# Shaping a minibinder against a Lewinellaceae four-helix bundle protein

The target is a four-helix bundle protein from Lewinellaceae.

Target sequence: MTADQLEARLIMFGVNCTLLTRRLPIEQYYDAKNAAHQLVRSASSPGFHYGETRAAESSRDFLHKLKLGLKELRESRNTLRYIYYLKYLPEEDVLALIRESTELIAIFTSSAKKVQMKMAS

Starting binder: MIAALKDFQRKVKNGEFKSAKELDDYFKKLYERALKEIDDSEKPKKLFMENLLMYIKLRSKLRAQE

This is the structural model for those sequences.
């Protein structure tokens, strides 16, 4: 997978999470409103910051920005898991995004490890 | 929303973006609008994904010229 493809995938993850939150009963339930707000913030961030990550000035800068994105991806997955257990939405729709976040986390984790190994050599 | 997405494609084909900054500023506005207006239907999402790939590719080209 190219860096261009990964950037597009991250941005679409943010879009898909945002579209999911529109289906939560945010007018009726505080937990739904709170989860929607948290997910939109955390899921929209990695895609738009990955463009800056790709333009990083050094390996240290690149690694730092990767780790910030990784933190946001993990927060997104945790919020999606929370939404799953609230049971407001079809299980498969939420599970699909949990799986996507898990794959993106794995990609960022692998990339961070590779950069750390190169910096140590 | 579809009209705005097609307008972006037209601007790219016509070479209307002179710098990476101009492209970034335009696409940020398009993205923010898309978050508000794109519904869950397949056609608008597919068209946005096409625009996104066009944006990323053109941005790389413009940054290389700078």
């Amino acid at each position: 997978m190219t860096a261009d493809q990964l950037e597009a995938r991250l941005i679409m993850f943010g879009v898909n999470c945002t579209l999911l939150t529109r289906r939560l009963p945010i007018e009726q339930y505080y937990d739904a409103k709170n989860a929607a707000h948290q997910l939109v913030r955390s899921a929209s961030s990695p895609g738009f910051h990955y463009g800056e990550t790709r333009a990083a000035e050094s390996s240290r800068d690149f690694l730092h920005k990767l780790k910030l994105g990784l933190k946001e991806l993990r927060e997104s997955r945790n919020t999606l898991r929370y939404i799953y257990y609230l049971k407001y939405l079809p299980e498969e729709d939420v599970l699909a995004l949990i799986r996507e976040s898990t794959e993106l986390i794995a990609i960022f984790t692998s990339s961070a490890k590779k950069v750390q190994m190169k910096m140590a050599s | 929303m579809i009209a705005a997405l097609k307008d972006f494609q037209r601007k790219v084909k016509n070479g209307e973006f002179k710098s990476a900054k101009e492209l970034d500023d335009y696409f940020k506005k398009l993205y923010e609008r898309a978050l508000k207006e794109i519904d869950d239907s397949e056609k608008p999402k597919k068209l946005f994904m096409e625009n996104l790939l066009m944006y990323i590719k053109l941005r790389s080209k413009l940054r290389a010229q700078e």

Every structure and every effect on binding described here comes from computation, not from an experiment.

## Helices 2 and 3 against the target's nonpolar surface

Round 1 tests I56L+S60A. With these mutations in place, the target is predicted to be engaged worse than by the reference, the best design so far. On binder helix 3, I56 rests against target D4, E7 and A8, while S60 grazes D4. The variant cannot be placed reliably. Leucine is as nonpolar as isoleucine but branches differently, so shape may matter, although S60A could also be responsible.

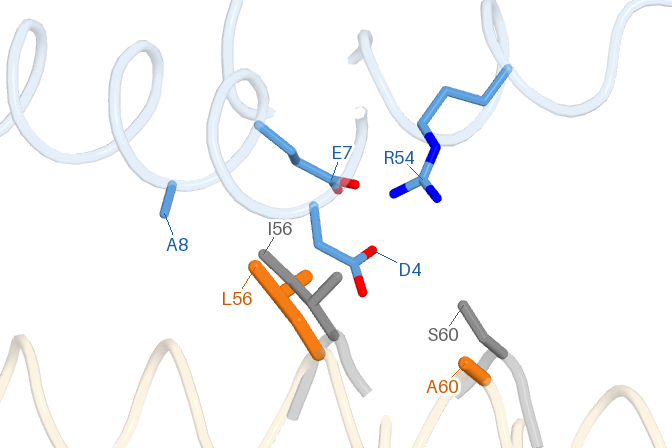
I56L+S60A near target D4, E7, A8 and R54, with old side chains in gray, new ones in orange and target residues in blue. In every panel, a dashed line is a polar contact in that particular model; the description keeps to bonds found in a majority of the models.

Under L35A+L53K, in round 2, predicted affinity moves sharply downward. Binder L35, on helix 2, covers target V15 and T18, and L53, on helix 3, meets target A8. No dependable complex emerges. Alanine removes nonpolar surface and lysine brings a charge toward a methyl group, so either could be costly.

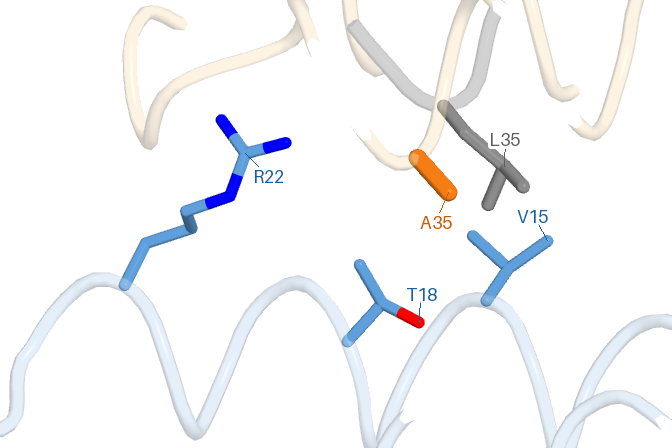
L35A beside target V15, T18 and R22.

In round 3, the predicted effect of Y31F+I38L on affinity is strongly beneficial. On helix 2, F31 keeps tyrosine's contacts with target I11 and F48 and adds V15. In the binder's loop, I38 offered a backbone hydrogen bond to target R22, whereas L38 leans on target L19. Binder L53 also reaches target Q5. Shedding a hydroxyl and reshaping the loop residue may both improve the nonpolar fit. This variant becomes the reference.

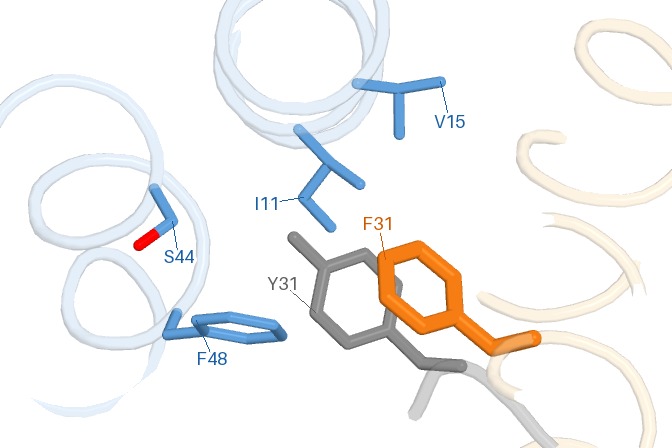
Y31F among target I11, V15, S44 and F48.

The binder with M49Q+L52A, in round 4, is expected to bind more avidly than the reference. Both helix 3 positions now touch less: Q49 keeps target M12 but loses A8, and A52 keeps target I11 but loses A8 and M12. Elsewhere, binder K28 and E32 gain target F48, and binder D24 approaches the like-charged target E52. Binder L38 leaves target L19, L53 leaves target Q5, and D40 loses a salt bridge with target R23. A smaller residue at 52 may let the helices settle differently. Both mutations are carried forward.

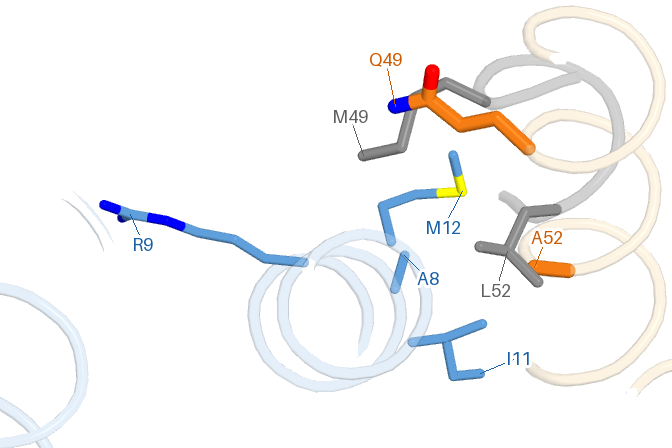
M49Q+L52A facing target A8, R9, I11 and M12.

## The loop and the edges of the site

Round 5 brings L35A+L38N, which one would expect to bind far more weakly than the reference. The backbones of binder L35 and L38 hydrogen-bond to target R22, and the L35 side chain covers target V15 and T18. The variant's binding mode is uncertain. Both pairs containing L35A fare badly, suggesting that its bulk matters, though neither isolates it.

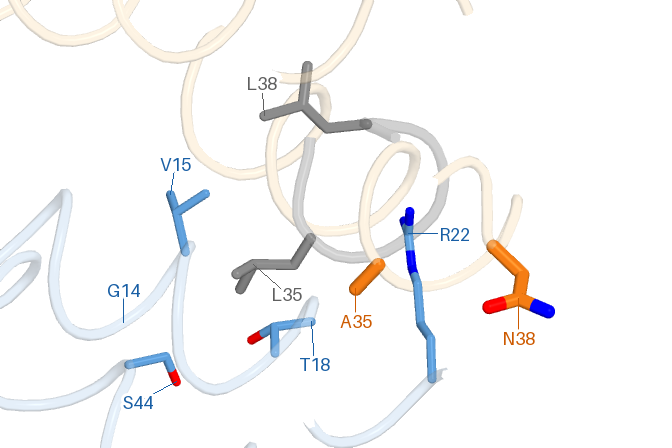
L35A+L38N near target V15, T18, R22 and S44.

In round 6, the K28H+R63N variant is predicted to bind worse. H28, on helix 2, still touches target F48. Near the end of helix 3, R63 forms a salt bridge with target E52 and a hydrogen bond to the backbone of target G51, whereas N63 makes no lasting contact. Binder D24 also moves away from target E52. Losing arginine's reach and charge is the likelier cause.

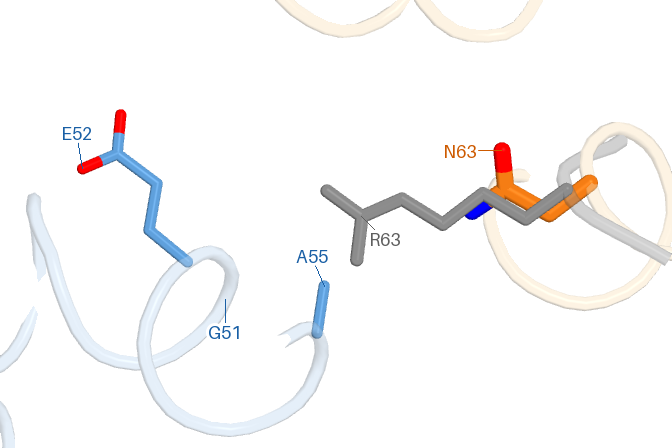
R63N opposite target G51, E52 and A55.

With A34L+K45A in place, in round 7, modelled engagement is far worse than for the reference. Binder A34, on helix 2, only brushes target R22. K45, on helix 3, hydrogen-bonds to target N16 and lies against L19, making use of lysine's polar tip and hydrocarbon stem. Alanine lacks both, and leucine at 34 might crowd its surroundings, but there is no trustworthy complex in which to check.

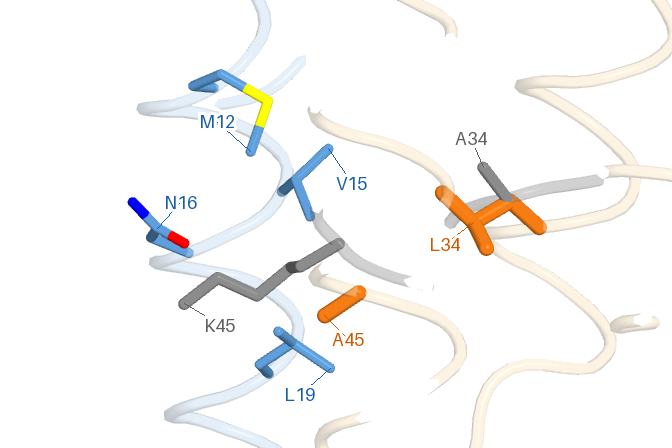
A34L+K45A with target M12, V15, N16 and L19.

Under E32L+Y55P, in round 8, computed affinity falls steeply. Binder E32, on helix 2, touches target F48, while Y55 hardly reaches target E7. The variant finds no convincing placement. Proline lacks the amide hydrogen that a helix needs, so it may distort helix 3 even from a marginal contact position. An effect of E32L cannot be excluded.

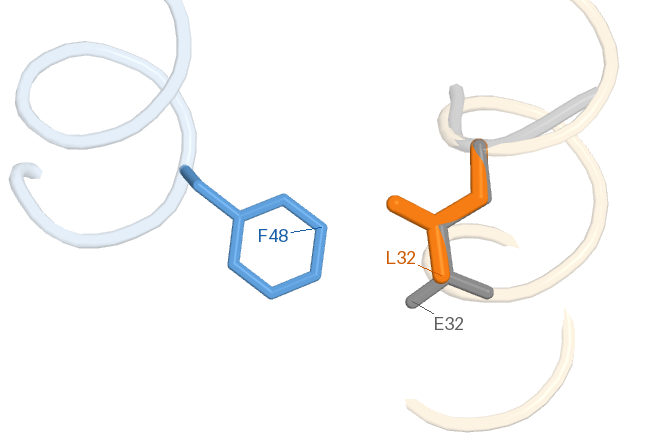
E32L beside target F48, with the variant laid onto the earlier design's pose.

## The end of helix 3 and the aromatics of helix 2

In round 9, the predicted effect of I56K+R63E is severely detrimental. The new contacts are unresolved, but the old ones suggest why. Glutamate at 63 would face target E52 with a like charge in place of a salt bridge. Lysine at 56 might seem suited to target D4 and E7, yet it gives up isoleucine's compact fit against them and A8.

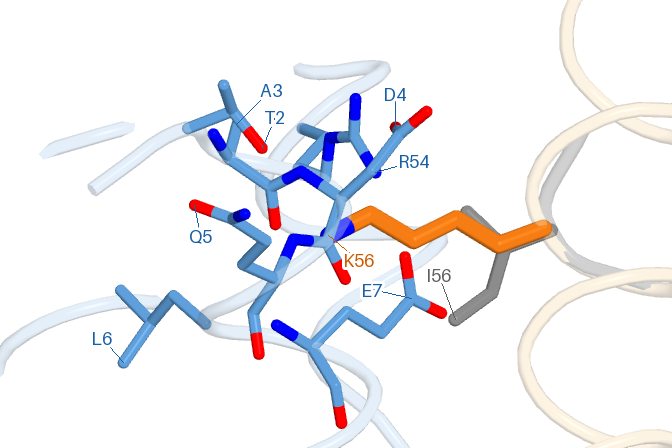
I56K near target D4, E7 and R54, with the variant superimposed on the earlier pose.

The binder with F27L+R63L, in round 10, is expected to bind much less avidly than the reference. Binder F27, on helix 2, only skims target I11, whereas R63 bonds to target G51 and E52. No reliable arrangement is found. Leucine cannot supply those polar interactions, which fits the other replacements of R63, although the F27 ring may also support the binder's fold.

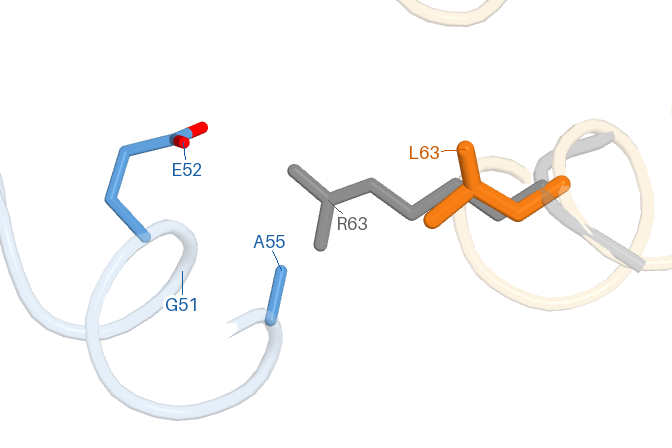
R63L near target G51, E52 and A55, with the variant superimposed on the earlier pose.

Round 11 tests F31V+R59M, and one would expect far weaker binding than for the reference. Binder F31 nestles against target I11 and F48. On helix 3, R59 forms a salt bridge with target E7, despite lying near target R54. The variant's position is undetermined, but valine probably falls short of the ring's reach, and methionine has no charge to pair with glutamate.

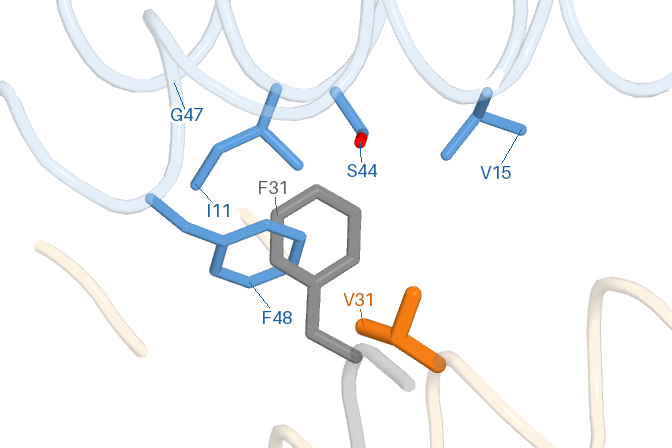
F31V among target I11, V15, S44 and F48.

In round 12, the L53G+R59Q variant is predicted to bind far worse. It has no well-defined complex. Glutamine cannot keep the salt bridge to target E7, while glycine removes the side chain covering target A8 and tends to loosen helices. Both neutral replacements of binder R59 accompany large losses, so attraction to target E7 may outweigh repulsion from target R54, though neither is tested alone.

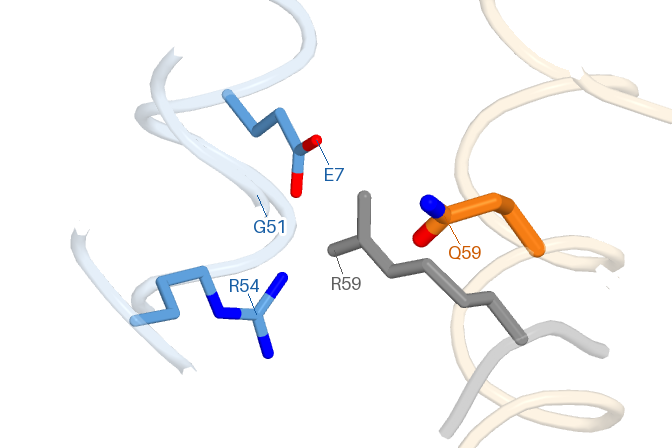
R59Q with target E7, G51 and R54.

## Around target A8

With N51S+L53F in place, in round 13, the target is predicted to be engaged about as well as by the reference. On binder helix 3, neither asparagine nor serine at 51 holds a target contact, and F53 meets target A8 as leucine does. A larger nonpolar group appears to be tolerated here. The reference stays unchanged.

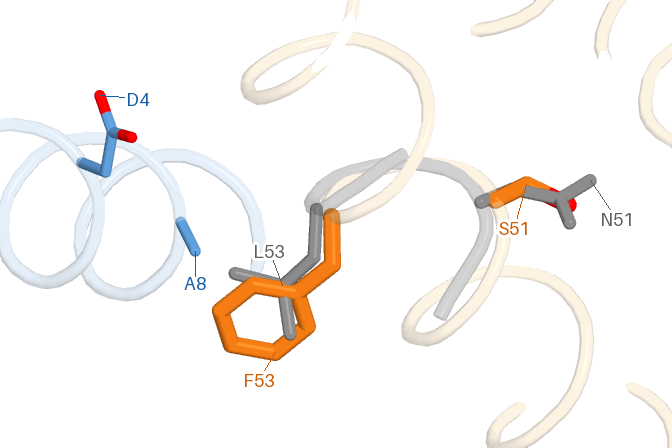
N51S+L53F with target D4 and A8.

Under E37Y+Q49Y, in round 14, predicted affinity hardly moves. Binder position 37, at the end of helix 2, only grazes target R22 with either residue. Y49 keeps target M12 and adds A8, but binder K45 loses its hydrogen bond to target N16. Gain and loss may cancel, and neither mutation is kept.

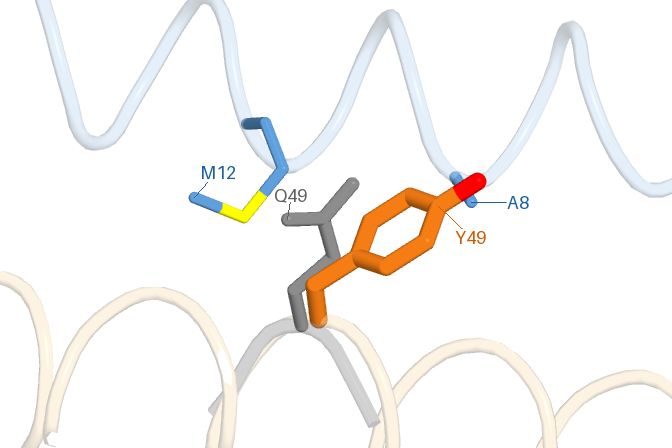
Q49Y against target A8 and M12.

In round 15, the computed effect of L35I+L53F on affinity is detrimental. Binder F53 again touches target A8. I35 retains target T18 and the backbone bond to R22, but trades target V15 for the polar S44. Since L53F is tolerated in round 13, suspicion falls on isoleucine, whose branch next to the backbone may fit helix 2 and this surface less well.

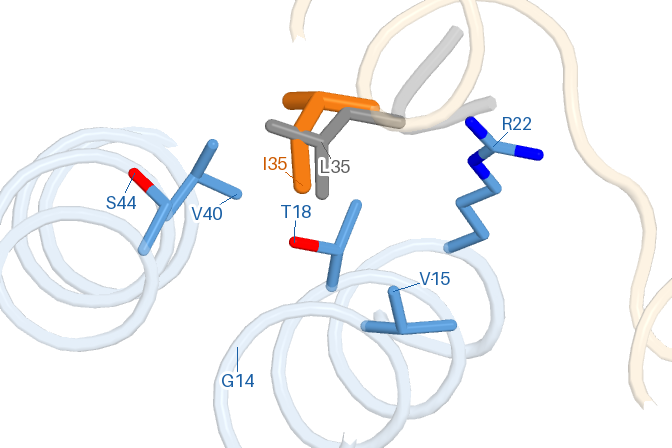
L35I among target V15, T18, R22 and S44.

The binder with I56Y+S60H, in round 16, is expected to bind far less avidly than the reference. Binder I56 fits against target D4, E7 and A8, and the small S60 just reaches target D4 and R54. Rings on successive helical turns could overcrowd this patch, although the variant cannot be positioned well enough to tell.

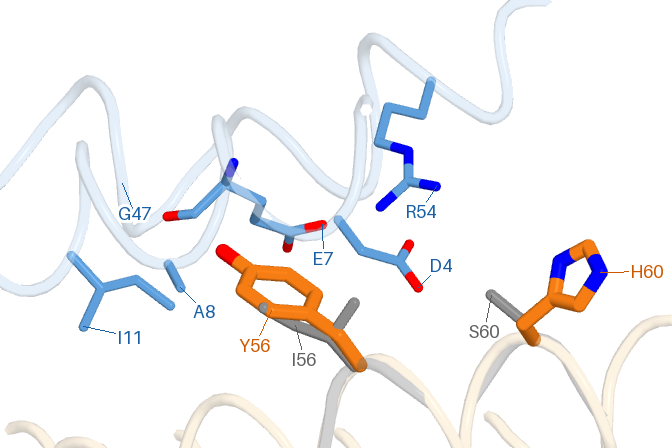
I56Y+S60H near target D4, E7, A8 and R54, with the variant superimposed on the earlier pose.

Round 17 tests D24T+L53F, which one would expect to bind more tightly than the reference. On helix 2, T24 makes no persistent target contact, removing aspartate's like-charge approach to target E52. F53 now spans target Q5 and A8. Binder F27 gains target F48, F31 gains target S44, and the A34 backbone bonds to target R22. Meanwhile, binder E32 leaves target F48 and L35 leaves target V15. Because L53F brings no gain in its earlier pairings, relief of repulsion is a plausible cause, though the mutations may cooperate. Both enter the reference.

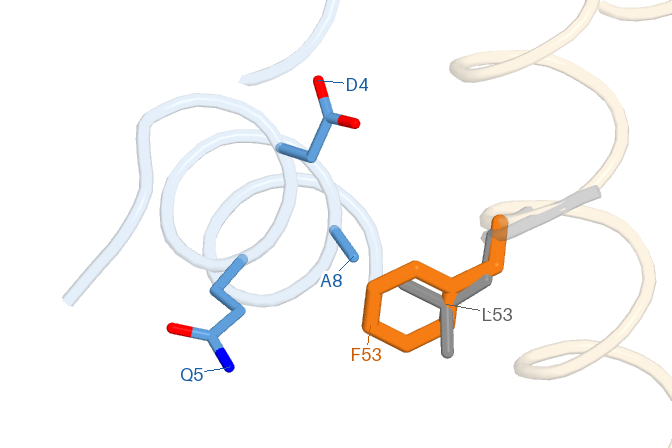
L53F beside target D4, Q5 and A8.

## The loop beside target L19 and R22

In round 18, the D39M+D40L variant is predicted to bind far worse. Binder D39 lightly touches target L19 and R22, and M39 makes similarly faint contact with V15 and L19. D40 rests on target L19, but L40 has no stable partner, and the bond from binder A34 to target R22 disappears. The aspartates may help shape the loop, so making it more hydrophobic need not improve its fit.

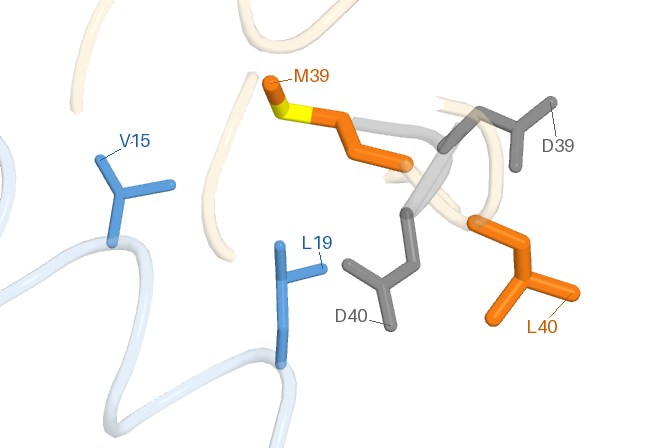
D39M+D40L near target V15 and L19.

With A34F+L38E in place, in round 19, modelled engagement is worse than for the reference. F34 lies against target V15 instead of bonding through its backbone to R22, and E38 scarcely meets R22 despite its opposite charge. Binder K36 also loses its backbone bond to that arginine. Binder L35 regains target V15, and K45 shifts from target L19 to M12. The new packing apparently fails to repay the lost hydrogen bonds.

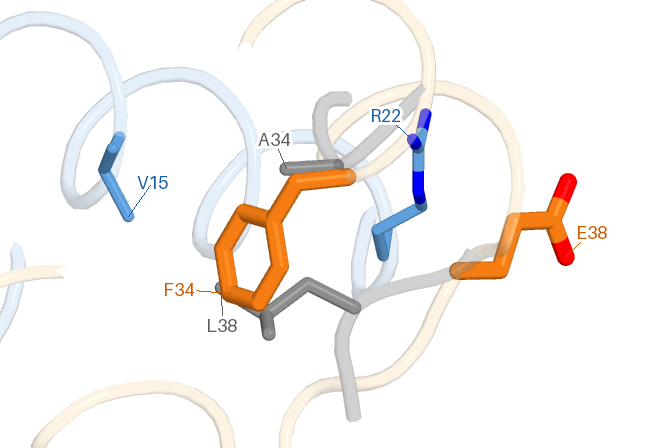
A34F+L38E near target V15 and R22, with the old binder laid onto the new pose.

## The whole interface

The best design is that of round 17. It carries D24T+Y31F+I38L+M49Q+L52A+L53F, has a confidently modelled interface, and is predicted to bind far better than the start.

Final binder: MIAALKDFQRKVKNGEFKSAKELTDYFKKLFERALKELDDSEKPKKLFQENAFMYIKLRSKLRAQE

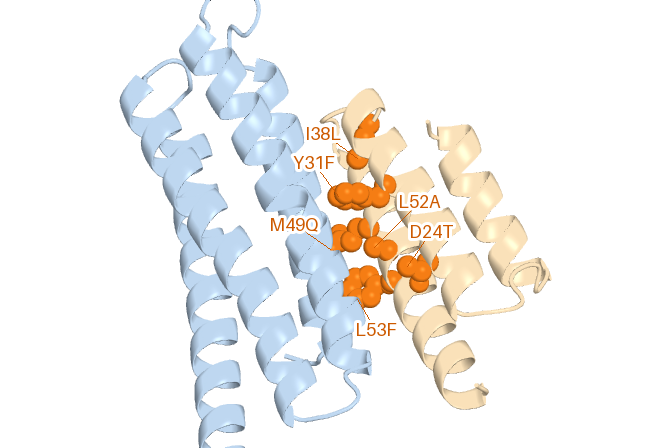
The final complex, with the target in pale blue, the binder in pale orange and side chains that differ from the start as orange spheres.

The predictions favor a nonpolar center with well-matched shapes, although paired mutations leave each individual preference an inference. Binder F31 covers target I11, V15, S44 and F48, with binder F27 and K28 also against that ring. The binder's own F48, never varied, lies on target I11, M12 and V15. Leucine is favored at binder position 35 and isoleucine at 56, along with a small residue at 52. Position 53 accepts leucine or phenylalanine, and 49 accepts glutamine or tyrosine.

At the edges, the predictions favor long, positively charged binder side chains: K45 for target N16 and L19, R59 for target E7, and R63 for target G51 and E52. They also favor a neutral residue at binder position 24, and a loop that keeps its aspartates and lets the backbone at 34, 35, 36 and 38 meet target R22.

The changes to avoid are those that accompany predicted losses: shrinking binder position 31 or 35, removing those positive charges, adding bulk at 34, 56 or 60, putting proline or glycine into helix 3, and disturbing the backbone that holds target R22.